Designing an antibody against UPF0235 protein A2987_01395

A lysine on a loop near the end of the chain stands out at this site on UPF0235 protein A2987_01395, because the starting antibody Fv gathered its light chain around it. Every structure and binding effect described here was predicted by computation, not measured.

Target: MKIFVKVKPNSKEERLEKMDENNYSVWVKEKPREGRANLAAIKILAEHFGVSKSNVILLKGRTSKQKIFEIDKGIS

Starting design: VH: EVQLVESGGGLVQPGGSLRLSCAASGFTVKSYAMHWVRQAPGKGLEWVGAITARIRSTNYADSVKGRFTISADTSKNTAYLQMNSLRAEDTAVYYCARQDKKDKYSFLGYWGQGTLVTVSS VL: DIQMTQSPSSLSASVGDRVTITCRASQVINSWLAWYQQKPGKAPKLLIYAASTLQSGVPSRFSGSGSGTDFTLTISSLQPEDFATYYCQQLYNTPWTFGQGTKVEIK

Backbone model:
Amino acid sequence: MKIFVKVKPNSKEERLEKMDENNYSVWVKEKPREGRANLAAIKILAEHFGVSKSNVILLKGRTSKQKIFEIDKGIS
Amino acid sequence: EVQLVESGGGLVQPGGSLRLSCAASGFTVKSYAMHWVRQAPGKGLEWVGAITARIRSTNYADSVKGRFTISADTSKNTAYLQMNSLRAEDTAVYYCARQDKKDKYSFLGYWGQGTLVTVSS
Amino acid sequence: DIQMTQSPSSLSASVGDRVTITCRASQVINSWLAWYQQKPGKAPKLLIYAASTLQSGVPSRFSGSGSGTDFTLTISSLQPEDFATYYCQQLYNTPWTFGQGTKVEIK
Repeated sequence: MKIFVKVKPNSKEERLEKMDENNYSVWVKEKPREGRANLAAIKILAEHFGVSKSNVILLKGRTSKQKIFEIDKGIS
Repeated sequence: EVQLVESGGGLVQPGGSLRLSCAASGFTVKSYAMHWVRQAPGKGLEWVGAITARIRSTNYADSVKGRFTISADTSKNTAYLQMNSLRAEDTAVYYCARQDKKDKYSFLGYWGQGTLVTVSS
Repeated sequence: DIQMTQSPSSLSASVGDRVTITCRASQVINSWLAWYQQKPGKAPKLLIYAASTLQSGVPSRFSGSGSGTDFTLTISSLQPEDFATYYCQQLYNTPWTFGQGTKVEIK
């Protein structure tokens, strides 16, 4: 399942908001550098979807606030 | 020892409101998704909704959206189900359950004993 | 929404019988399926997660199989304490729906 995520770095709190079926906003405490914000977003998305971090795959937007993730709930 | 204790059930008129509590011990509510599941008398299990308190994420079944709100107070280690605009079909035993994760899969590993909500004139 | 259909709705069997309960998802859920046992007046108890993995402390006579859309709970030799209602649940996507239940009665 592909989802579109707006990542908001430097937040005081970690938070997730569902905008619609495939669109989310995610607040992370981390700064937007060295992939730290991306790793924090992966953790939050994994918790929301009830999957492991390895099932949350960043497809596009590594250096952009607008990102595309795949939520992979695999065959096994 | 993990325990979940629901409370706050009772008799309420249609259109009324009621707040259920799920007091947790043996773990921190902030660290686990918490679920509400209901069972009408003589009927099967129906998922109501869930909260992940750490990230303020909630999800609801369509049958309760706009009427029910799930929240948590991490300082009291307690999850809540606020039920508004109650209808006769909301009559059920309400369980809270903890979502566990093992081998990359999720499931409802621990359940409370339930609290009965009766919506009747 | 993903619908879960259990079959049969009820059954009667003798102690020692092999009992098979099926659960079918309306779409592919891979192995995101759990089985629960519920005795009258009690909360549900987890038996199996990930379609086939037995929860700790659950007797080995219980087993689960399947992936995709078709799943089976098997009790290899029914015991008197297995009188209960059994539910499957998918945790693939919200809402995390349950099957309607299968009541097992000891004949």

Numbering is sequential along each chain. H: and L: mark the antibody's heavy and light chains, and unprefixed residues belong to the target. The lysine is Lys73. CDR-H2 lay against Glu13, Glu14 and the helix carrying Glu47 and His48, while CDR-H3 met Gly50 and Val51.

Round 1. The first swaps were H:N59R/H:K101L/L:V28H. H:Asn59 in CDR-H2 grazed Lys18 and His48, H:Lys101 in CDR-H3 lay against Val51 and hydrogen-bonded to its backbone, and L:Val28 in CDR-L1 had no lasting contact. Predicted affinity rose, making this the current lead. H:Arg59 rested on His48 and bonded to its backbone, H:Leu101 kept only the Val51 packing, and L:His28 had no firm partner. Nearby, L:Asn93 gained a hydrogen bond to Lys73. Arginine's reach and leucine's nonpolar surface may both have helped.

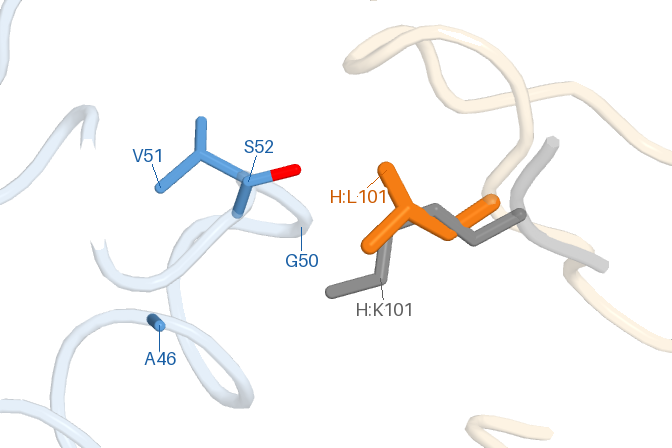
H:K101L beside Gly50, Val51 and Ser52, with the old side chain gray, the new one orange and the target's residues blue. In every panel, a dashed line is a polar contact in that particular model; only those that persist from model to model count as bonds in the text.

Round 2. H:T52N replaced a CDR-H2 threonine that only brushed Glu47. The variant was expected to be a much weaker binder. Asparagine brushed Glu47 too, and L:Tyr92 picked up Ile75, so the contacts do not explain the drop. Threonine's branched shape may support the loop.

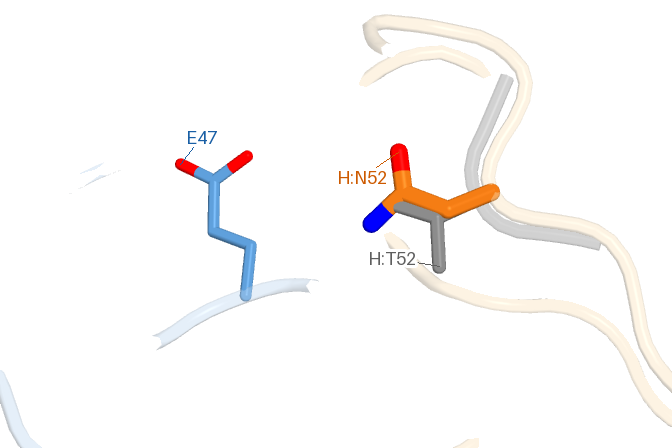
H:T52N next to Glu47.

Round 3. H:Y105W/L:N93Y changed a CDR-H3 tyrosine then resting on Ile75 and the CDR-L3 asparagine bonded to Lys73. Predicted affinity held about level, and the lead stayed. Neither new ring found a steady partner, while the backbone of L:Leu91 gained a hydrogen bond to Lys73. The old contacts seemed dispensable or replaceable.

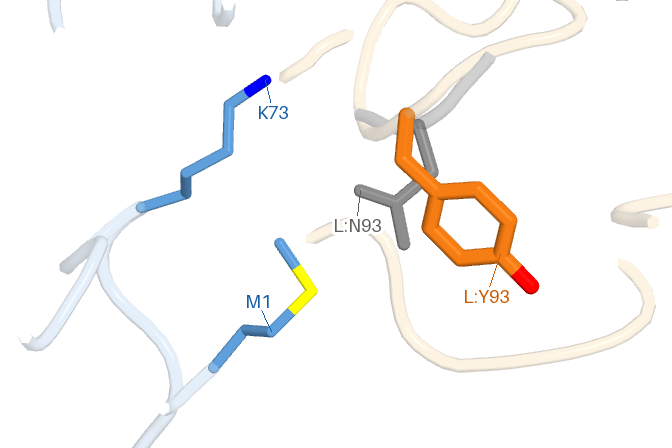
L:N93Y with Met1 and Lys73.

Round 4. H:K104W put tryptophan where a CDR-H3 lysine had skimmed Ser52, Ser54 and Asn55. The result was a predicted loss, even though the ring lay on Ser52 and hydrogen-bonded to Ser54. This polar patch may suit a flexible, charged side chain better than a bulky ring.

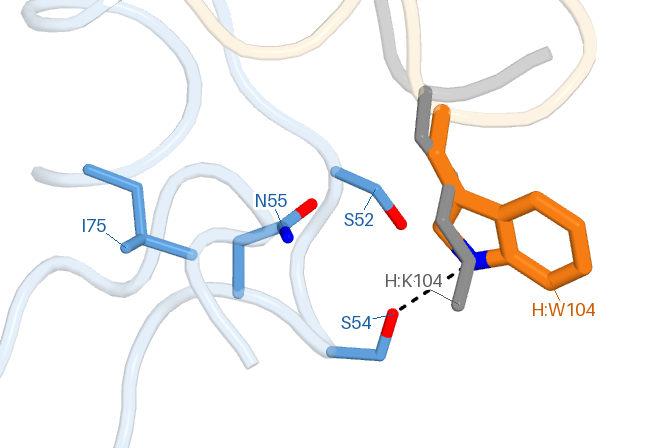
H:K104W near Ser52, Ser54 and Asn55.

Round 5. Next came H:L101F/H:S106E/L:Y92F. H:Leu101 sat on Val51, H:Ser106 bonded to the Gly50 backbone, and L:Tyr92 held Lys73 through packing and a backbone hydrogen bond. Predicted affinity fell steeply, and the complex could not be modelled reliably. A ring or a glutamate may have crowded the Gly50–Val51 loop, but no one swap can be blamed.

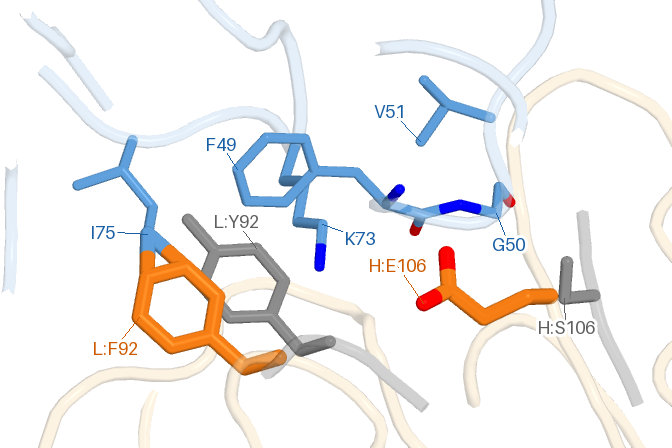
L:Y92F and H:S106E around Gly50, Val51 and Lys73.

Round 6. H:L101S shortened the leucine that covered Val51. This brought a large predicted loss. Serine made no lasting contact, H:Lys104 settled on Ser52, and L:Asn93 lost its bond to Lys73. A small polar side chain probably cannot cover valine's nonpolar surface.

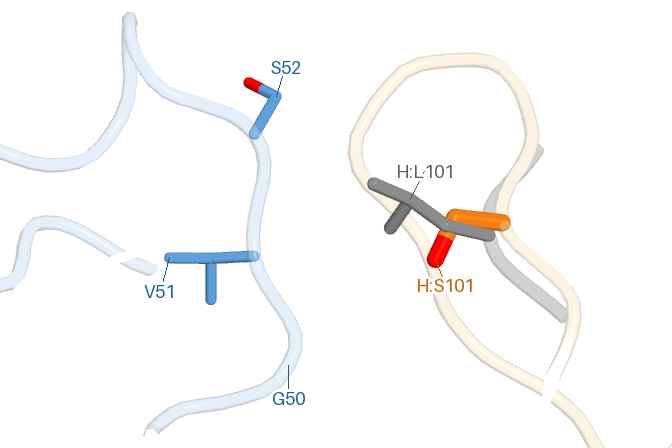
H:L101S facing Gly50, Val51 and Ser52.

Round 7. H:R59N/L:W32F restored the original asparagine in place of the arginine on His48 and replaced a CDR-L1 tryptophan that lay against Val51 and Lys73, bonding to the latter's backbone. A far weaker binder was predicted, with no trustworthy placement. Phenylalanine lacks tryptophan's ring NH and asparagine lacks arginine's length, so either swap could have cost a hydrogen bond.

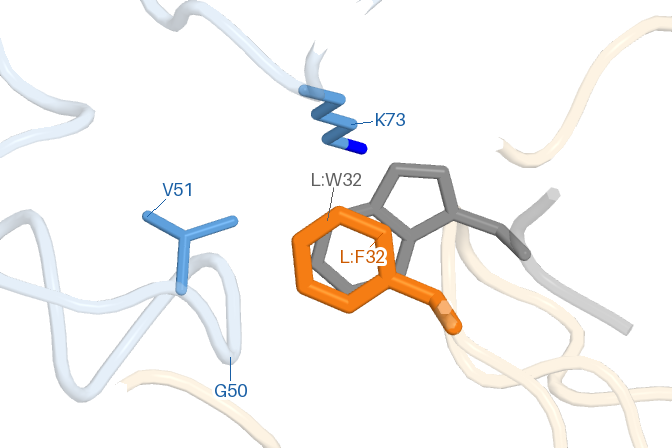
L:W32F beside Val51 and Lys73.

Round 8. H:L101Y/H:F107Y/H:G109A all lay in CDR-H3. The leucine touched Val51, while the other positions had no regular target contact. Predicted affinity dropped sharply, and the binding arrangement was uncertain. Added bulk may have disturbed the loop or its fit against the target.

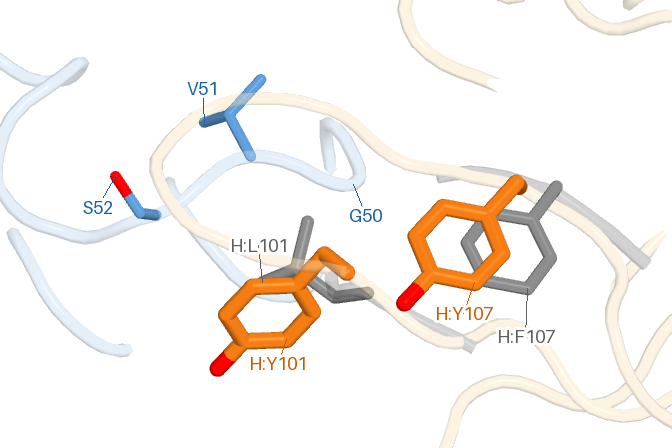
H:L101Y and H:F107Y with Gly50, Val51 and Ser52.

Round 9. H:S57N altered the CDR-H2 serine that hydrogen-bonded to His48. On its own, it produced a large predicted loss and no dependable model of the complex. Asparagine can also form hydrogen bonds, but its larger amide may not fit so close to the histidine.

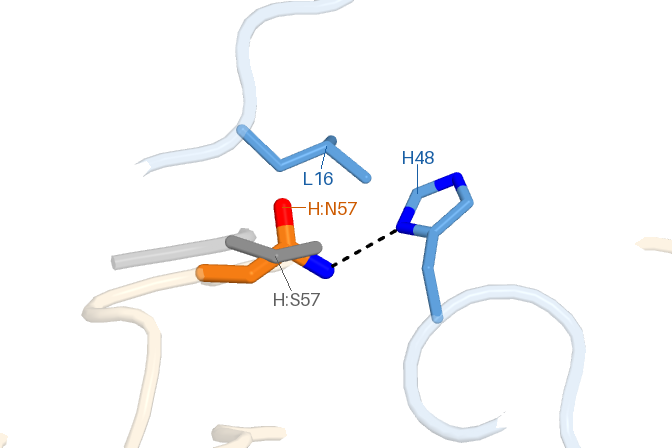
H:S57N near Leu16 and His48.

Round 10. H:R56E/L:N30Q reversed the charge of an arginine that paired with Glu13 and leaned on Arg15, and lengthened an asparagine that touched Gly74 and bonded to the Lys73 backbone. The design was expected to bind much more weakly and could not be placed with confidence. Glutamate would likely repel Glu13, and glutamine might overshoot its partner, but the effects were not separated.

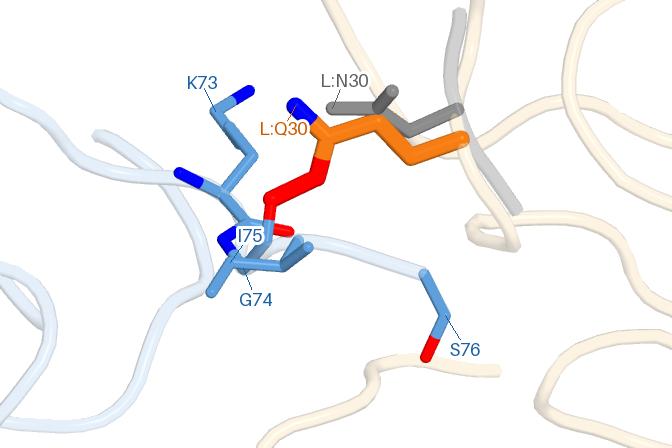
L:N30Q along Lys73, Gly74 and Ile75.

Round 11. H:R54L/H:I55L changed neighbors in CDR-H2. H:Arg54 formed salt bridges with Glu14 and Glu47, despite the like charge of Lys43 nearby. H:Ile55 paired backbone to backbone with Leu16 and nestled against Ile44, Glu47 and His48. Predicted affinity fell. The antibody adopted a different pose, with H:Leu54 on Lys6, Lys8, Ser25 and Trp27, and H:Leu55 on Lys6. Losing the salt bridges may have released it from the original site.

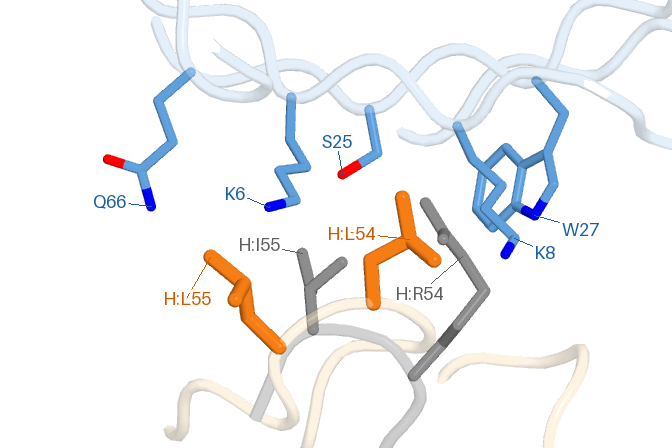
H:R54L/H:I55L near Lys6, Lys8, Ser25 and Trp27, with the old binder laid onto the new pose.

Round 12. L:Y92A removed the CDR-L3 ring that lay against Lys73. The variant was expected to be a stronger binder and became the current lead. Alanine kept the backbone hydrogen bond to Lys73, while the ring's packing and the L:Asn93 bond disappeared. The backbone was apparently what mattered, and a smaller side chain may have eased the fit.

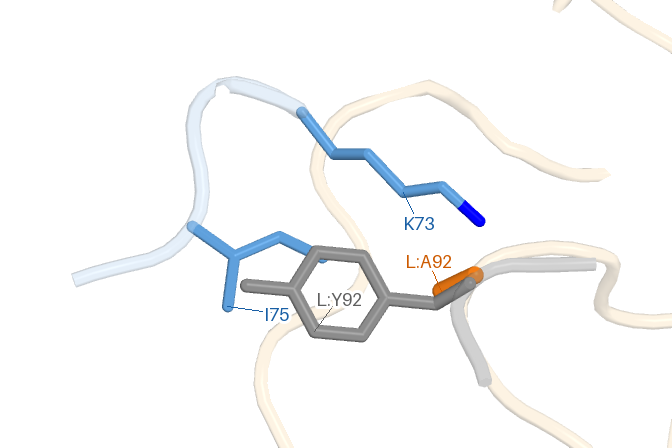
L:Y92A beside Lys73 and Ile75.

Round 13. L:H28M replaced a histidine that by now lightly touched Gly74 and Ile75. Predicted affinity declined. Methionine did settle against Ile75, so the contacts offer no clear reason. As with H:Trp104, extra packing brought no predicted benefit.

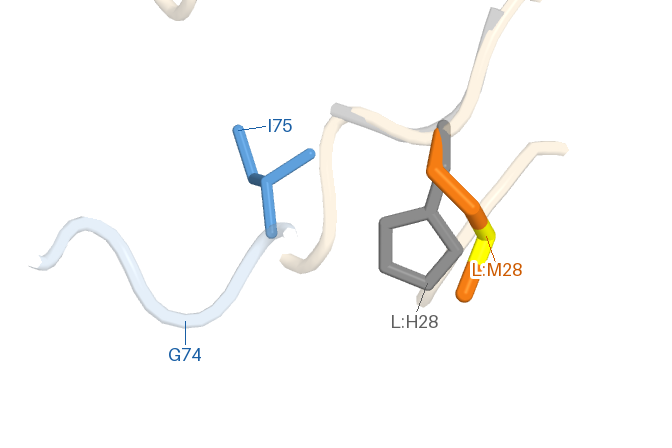
L:H28M near Gly74 and Ile75.

Round 14. H:T52I/L:S31R changed the threonine brushing Glu47 and a CDR-L1 serine with no stable contact. The pair gave a predicted gain and became the current lead. H:Ile52 packed against Glu47, while L:Arg31 found no steady partner. Isoleucine keeps the branching near the backbone that asparagine lacked and adds nonpolar surface, a plausible explanation, though neither swap was tested alone.

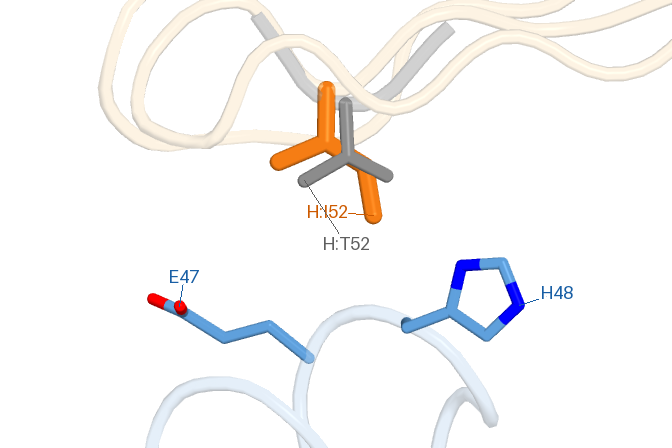
H:T52I next to Glu47 and His48.

Round 15. H:L101Y, this time alone, again replaced the leucine on Val51. Predicted affinity fell a long way. Tyrosine touched Val51 and Ser52 and bonded to the Ser52 backbone, yet its bulk may have strained the fit. With serine also faring poorly, the position seemed to prefer a medium-sized aliphatic side chain.

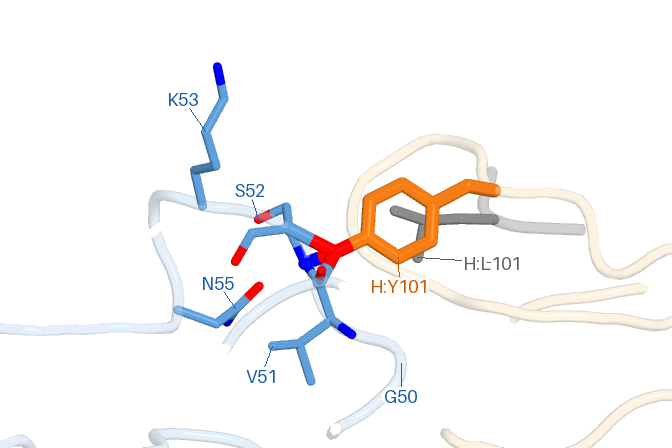
H:L101Y against Gly50, Val51 and Ser52.

The best design came from round 14 and carried H:T52I/H:N59R/H:K101L/L:V28H/L:S31R/L:Y92A. It had a confidently modelled interface and was expected to be a much stronger binder than the start.

Final design: VH: EVQLVESGGGLVQPGGSLRLSCAASGFTVKSYAMHWVRQAPGKGLEWVGAIIARIRSTRYADSVKGRFTISADTSKNTAYLQMNSLRAEDTAVYYCARQDLKDKYSFLGYWGQGTLVTVSS VL: DIQMTQSPSSLSASVGDRVTITCRASQHINRWLAWYQQKPGKAPKLLIYAASTLQSGVPSRFSGSGSGTDFTLTISSLQPEDFATYYCQQLANTPWTFGQGTKVEIK

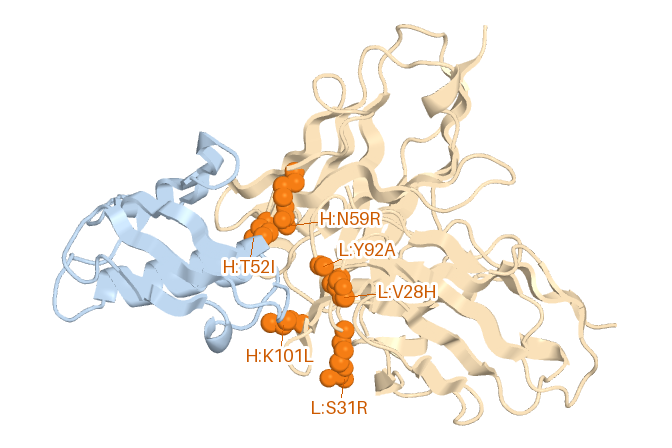
The final complex, with the target pale blue, the binder pale orange and the side chains that differ from the start as orange spheres.

For this target, the predictions favor a CDR-H2 with positive charge at H:Arg54 and H:Arg56, facing Glu13, Glu14 and Glu47. They favor branched nonpolar residues, H:Ile52 and H:Ile55, against the helix, with small H:Ser57 and long H:Arg59 bonding to His48. In CDR-H3, leucine at H:101 suits Val51, and H:Ser106 meets the Gly50 backbone. Around Lys73, they favor hydrogen bonds from L:Asn30, L:Trp32 and the CDR-L3 backbone, with a small side chain at L:92. Several of these preferences rest on combined swaps and remain tentative.

The clearest things to avoid are asparagine at H:52 or H:57 and serine or tyrosine at H:101. Larger side chains that merely added contacts, tryptophan at H:104 and methionine at L:28, also lowered predicted affinity.